Interviewer: The target is the adhesin YadA from Acinetobacter, possibly a single domain of it: MRGEAAAETTRVNQAIADGNTATLTSANTYTDSKAVETLSAANSYTNARVNQLNSRVDDVEKTAYRGIAIALAAQQAIPSIQPGQIAVFGGVGHYEGETAGAVGLVGALNDRTSLSAALGFAGGNEVGGRVGVAYVFGGK

The starting design is a 70-residue minibinder: SSLLEFLKSAKEIFEGMAEDTEKEIEAVKADDDEDKKEENKELLKFLTNKYRQLKRGIAAAEDMIEEEEN

The predicted pose of the binder on its target:
């Protein structure tokens, strides 16, 4: 009876230990599987958002380059013109692979003062403009 | 005034450019050459943007002319 009770207690304790080990192994496997699934879903979501953000950054960069190209296209040296005359000008600007055009005017208000205006445009929907005044010092 | 004369001239010149640009747009729309399809799409976008910018410039000149005359 005592030897059988001790042997039975040993068998019961071993069965409990084996069951606990199997349960822990199953729980760890399930947990690891769910962690991988969650991580995979989070990574997919993150990669999609990063790709979207990169596309937006590229669009902003392109718009910025077009803005600079517009500014280059719209530049004009002050021409020699008389009051009553108007000069028409055009230009092309290029910056970092982007191209823009501009058209504009310069008019003399008097012997010393001129006005200018320019309208710039690029390949997308980018636009820009400028107005300017110039006054000449010196001379008699 | 010389400013008013400049504004009226600018408006008239921009109107001529807008009319020429409108004709260019119609010519590109009518061009059915399949070899130029992608080029014509980009050209149409550029010309349409140019036209809209010219119309804005004309409107701005009109407003400034009205202010100067009043």

How does it sit?

Designer: Two helices lie against the target's strands. On the first, binder F6, I13, F14 and M17 cover a hydrophobic patch around target L105. On the second, F46 and K50 rest on target F121, while N49 and Q53 hydrogen-bond to the target's backbone. All structures and binding effects here are computed, not measured.

Interviewer: What does N49I do?

Designer: Computed binding goes down. In the second helix, the binder's N49 hydrogen-bonds to the backbone of target A122, G124 and E126. Isoleucine leans on target G123 and N125, but its hydrocarbon side chain cannot make those bonds, which probably explains the drop. The starting design remains the baseline, our best so far.

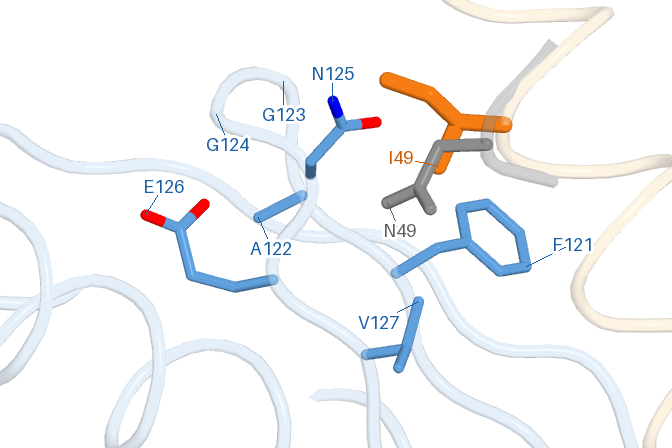
N49I near target A122, G124 and E126, with the old side chain gray, the new one orange and the target blue. These views use one predicted model apiece and draw its polar contacts as dashes; the text follows the consensus of the predictions, so the two can differ.

Interviewer: And S1D, at the binder's N-terminus?

Designer: Computed binding holds about level. Neither serine nor aspartate keeps steady contact with the target, so the added charge seems to have no partner there. The baseline stays.

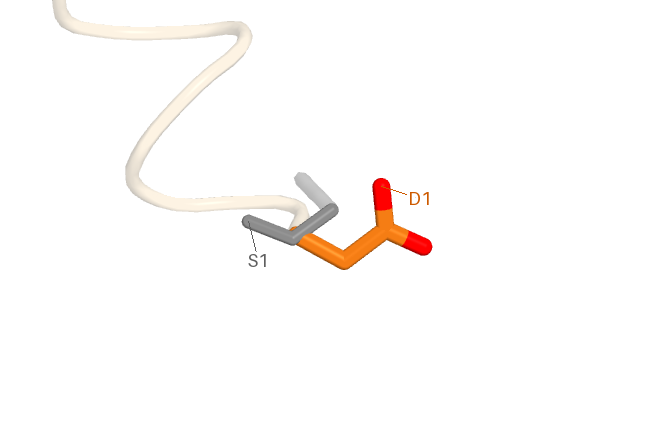
S1D, with no target residue close enough to draw.

Interviewer: How does F46T fare?

Designer: It is far inferior by the score, and the mutant has no reliably predicted placement. The binder's F46 rests on target F121 and A122. Small, polar threonine presumably cannot replace that broad aromatic surface.

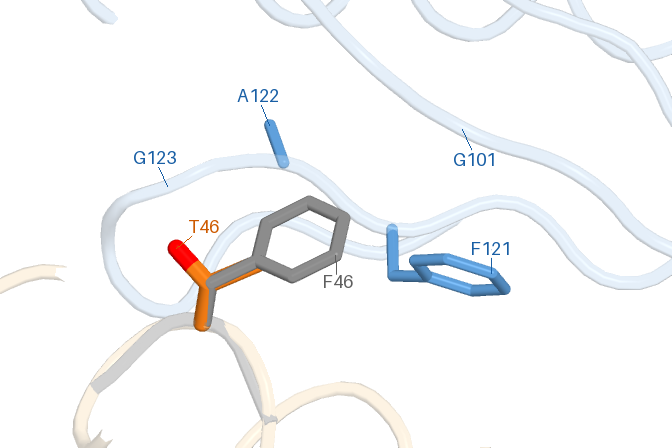
F46T laid onto the baseline's pose, near target F121 and A122.

Interviewer: What about Q53N+R56N in the second helix?

Designer: Computed binding goes down sharply, leaving the binding mode uncertain. Binder Q53 lies against target L119, F121 and V127 and hydrogen-bonds to the backbone of G128, whereas R56 only grazes V127. Asparagine is one carbon shorter than glutamine and may not reach G128, though the paired edits prevent assigning blame.

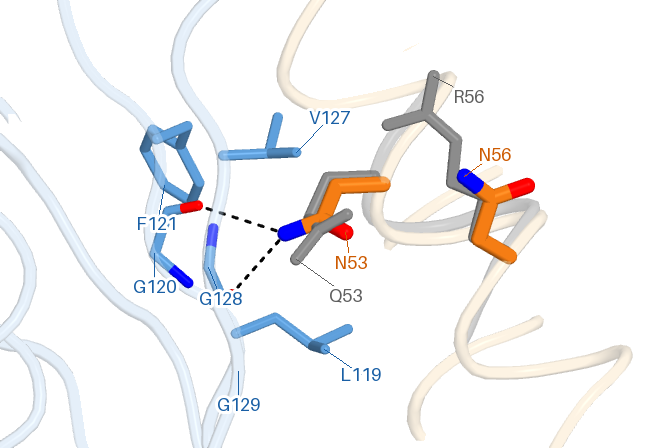
Q53N+R56N near target L119, F121, V127 and G128.

Interviewer: And I13M+R56Q, one edit in each helix?

Designer: The mutant is far inferior by the score, with no dependable docking. The binder's I13 fits against target I86, V88 and L105. Methionine is also hydrophobic, but longer and more flexible, so it may fill that space poorly. A contribution from R56Q cannot be excluded.

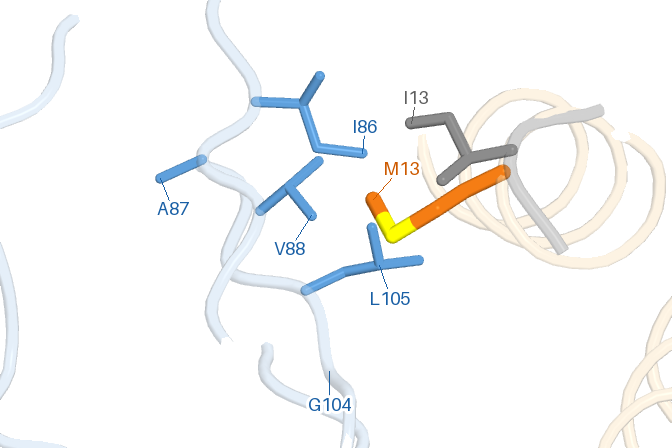
I13M laid onto the baseline's pose, near target I86, V88 and L105.

Interviewer: What happens with Q53K+L54A?

Designer: Computed binding goes down steeply, and the prediction settles on no clear arrangement. Lysine replaces the amide that bonds to target G128 with a charge beside hydrophobic residues. Binder L54 only brushes target V103 and L119, but shrinking it might loosen the packing between the binder's helices. Either edit could be responsible.

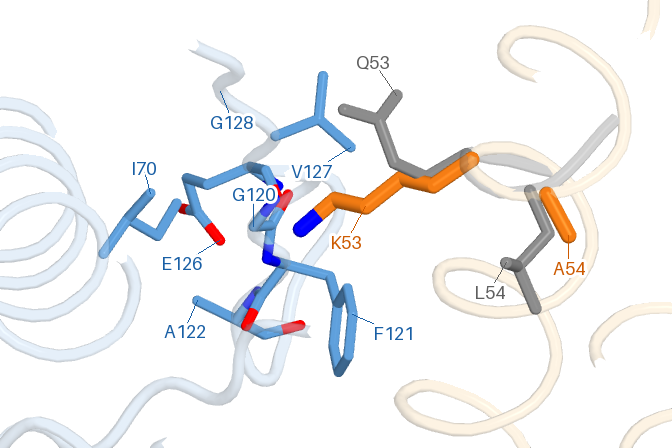
Q53K+L54A laid onto the baseline's pose, near target F121, V127 and G128.

Interviewer: How does N49H compare?

Designer: By the score it is far inferior, and where it sits becomes unclear. Histidine can form hydrogen bonds, but its bulkier ring probably cannot meet the backbone of target A122, G124 and E126 as asparagine does. Polarity alone appears insufficient here.

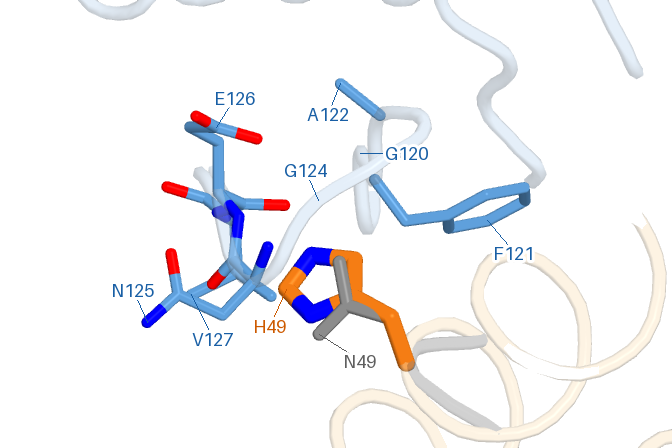
N49H laid onto the baseline's pose, near target A122, G124 and E126.

Interviewer: And F14L+M17I in the first helix?

Designer: Computed binding goes down a long way, with no trustworthy model of the complex. Binder F14 covers target L105 and L119, and M17 reaches V103. Both replacements stay hydrophobic but have less reach, so they may leave gaps. Their separate effects are unknown.

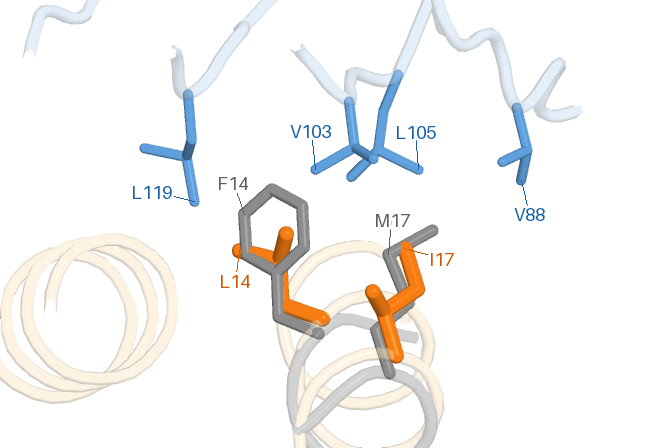
F14L+M17I laid onto the baseline's pose, near target V103, L105 and L119.

Interviewer: What does R56L do?

Designer: The mutant is about even by the score. Arginine's faint touch on target V127 disappears, and binder R52 gains a hydrogen bond to the backbone of target N125. Position 56 looks peripheral, which points suspicion toward the partner edits in Q53N+R56N and I13M+R56Q. The baseline is still the starting design.

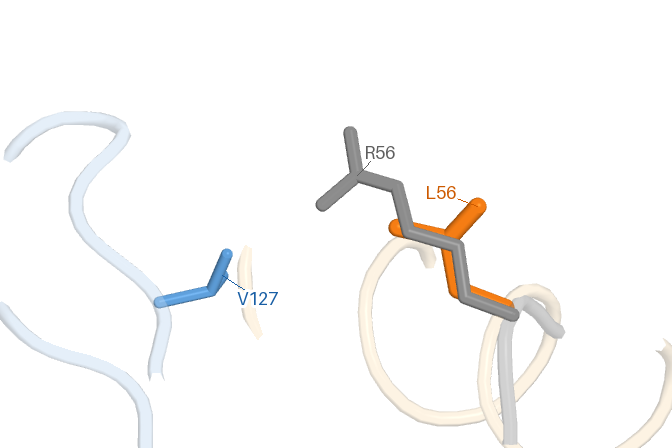
R56L beside target V127.

Interviewer: How about S2P+F14W?

Designer: Computed binding goes up, and this becomes the baseline. Proline gives up serine's hydrogen bond to the backbone of target L109 but still rests against that residue, and proline is often tolerated at the start of a helix. Tryptophan keeps the contacts with target L105 and L119 using a larger ring, and binder F6 now also reaches target A117. Fuller hydrophobic coverage is a plausible reason, but neither edit can be credited alone.

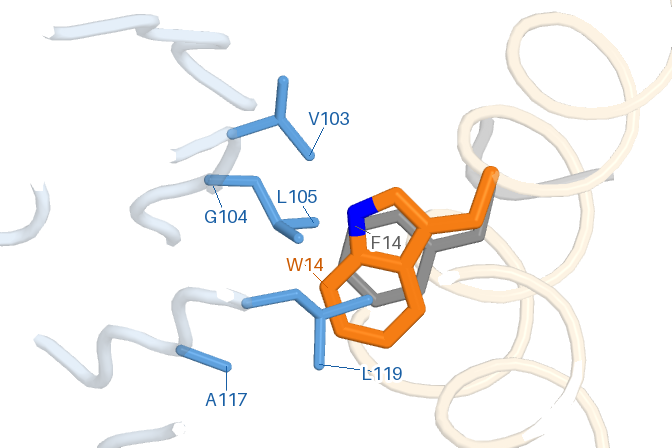
F14W near target L105, A117 and L119.

Interviewer: What does E5H do to that baseline?

Designer: The mutant is superior by the score. Glutamate, early in the first helix, has no lasting contact with the target. Histidine hydrogen-bonds to the backbone of target G84, in a loop, and lies against G84 and I86. A ring with polar nitrogens seems to suit a spot where accessible backbone adjoins a hydrophobic side chain. E5H is carried forward.

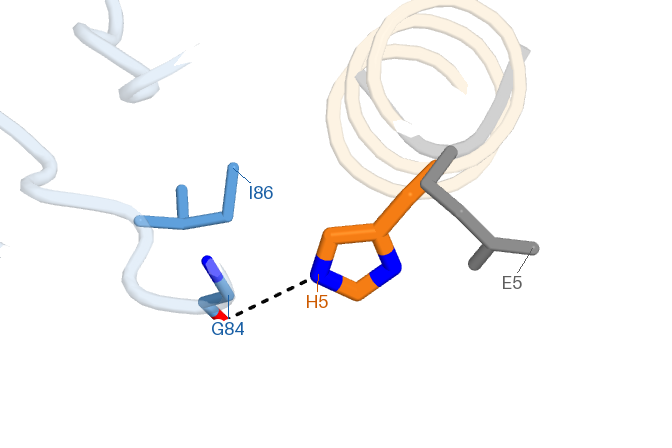
E5H beside target G84 and I86.

Interviewer: And adding S1D+K45L?

Designer: Computed binding goes up, so both edits join the baseline. Position 1 remains out of steady contact, and leucine, like lysine, only skims target G123 and G124. Nearby, binder N49 gains a hydrogen bond to the backbone of G123 and packs against G124, while Q53 loses touch with target L119. Since S1D alone makes little difference in the starting design, K45L is the likelier cause, perhaps by settling the second helix against this loop. It is never tested alone, however.

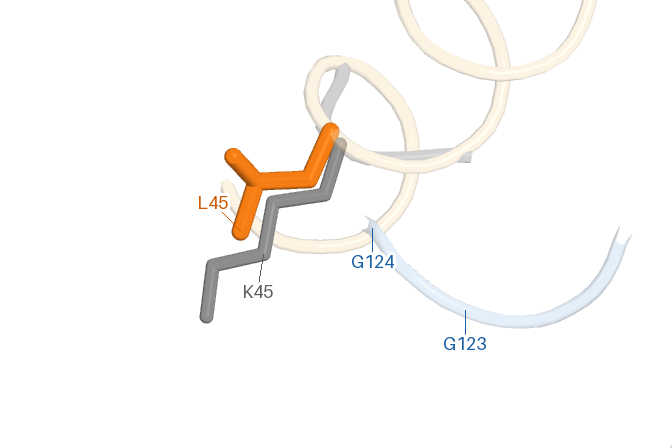
K45L beside target G123 and G124.

Interviewer: What about N49V?

Designer: It is inferior by the score. In this baseline, the binder's asparagine bonds to the backbone of target A122, G123 and E126. Valine loses all of that and keeps only a contact with N125. Together with isoleucine and histidine, this suggests the site needs both the small size and the bonding geometry of an amide.

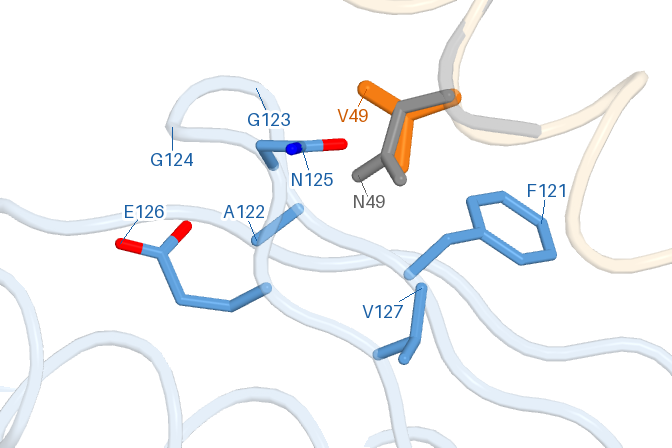
N49V near target A122, G123, N125 and E126.

Interviewer: How does H5Y+F6E turn out?

Designer: Computed binding goes down heavily, and the mutant cannot be placed with confidence. Binder F6 lies across target L105, V106, G107, L115, S116 and A117, and burying a charged glutamate on that largely nonpolar surface is likely costly. Tyrosine may also forfeit histidine's bond to target G84, so the loss cannot be pinned on one edit.

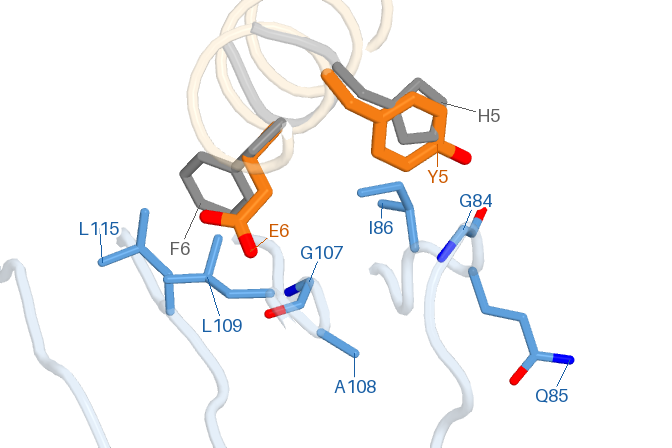
H5Y+F6E laid onto the baseline's pose, near target G84, I86, G107 and L115.

Interviewer: And S9N?

Designer: Computed binding is essentially unchanged. Serine and asparagine both touch target I86 from the first helix, and the amide adds no hydrogen bond to the target. Either small polar residue seems acceptable, and the baseline keeps serine.

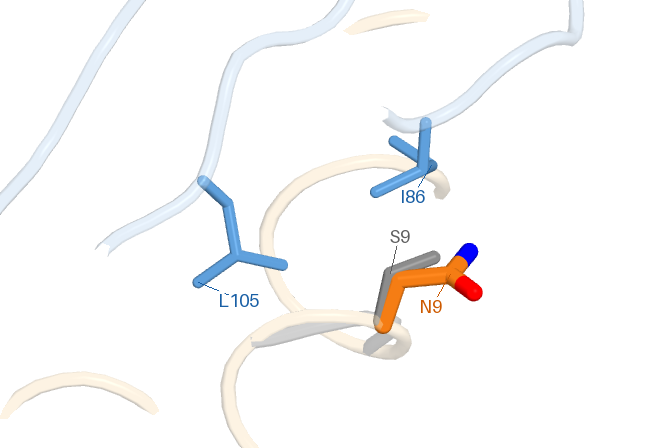
S9N near target I86 and L105.

Interviewer: What does R56E do?

Designer: By the score, it roughly ties the baseline, which keeps arginine. The light contact with target V127 goes, while binder W14 picks up target A117 and Q53 regains L119. Tolerating both leucine and a charge reversal suggests that position 56 contributes little.

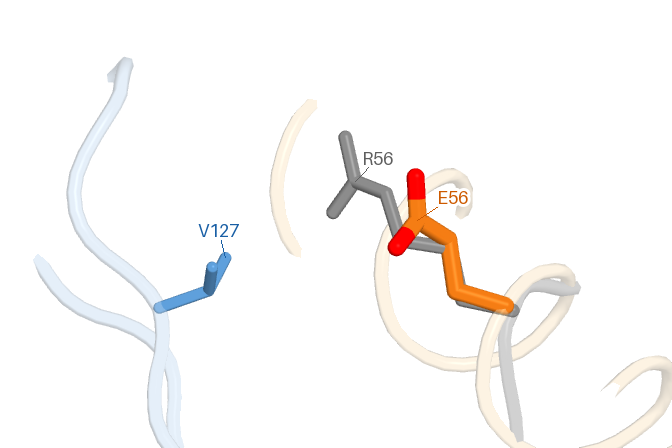
R56E beside target V127.

Interviewer: Which design comes out best overall?

Designer: The one carrying S1D+S2P+E5H+F14W+K45L. It is far superior to the start by the score, and its interface is confidently predicted. Its sequence is: DPLLHFLKSAKEIWEGMAEDTEKEIEAVKADDDEDKKEENKELLLFLTNKYRQLKRGIAAAEDMIEEEEN

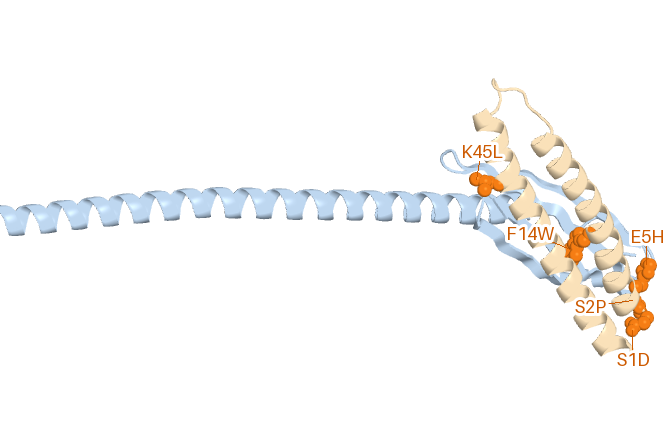
The final complex, with the target pale blue, the binder pale orange and the side chains that differ from the start as orange spheres.

Interviewer: So what does this target want from a binder?

Designer: The predictions favor broad hydrophobic coverage of its strands, with hydrogen bonds to its backbone at the edges. On the binder's first helix, that means aromatic rings at 6 and 14 over target L105 and its neighbors, isoleucine at 13 against V88, methionine at 17 against V103, and histidine at 5 for G84. On the second, it means phenylalanine at 46 on target F121, asparagine at 49 for the backbone from A122 to E126, and glutamine at 53 for G128. The evidence is clearest at 5, 46 and 49, where single edits isolate the effect.

Proline at 2 and leucine at 45 come with predicted gains, though only in paired edits, and positions 1, 9 and 56 tolerate some change. The predictions argue against shrinking the aromatic contacts, putting charge on the hydrophobic patch, or replacing the amides at 49 and 53, even with other polar side chains.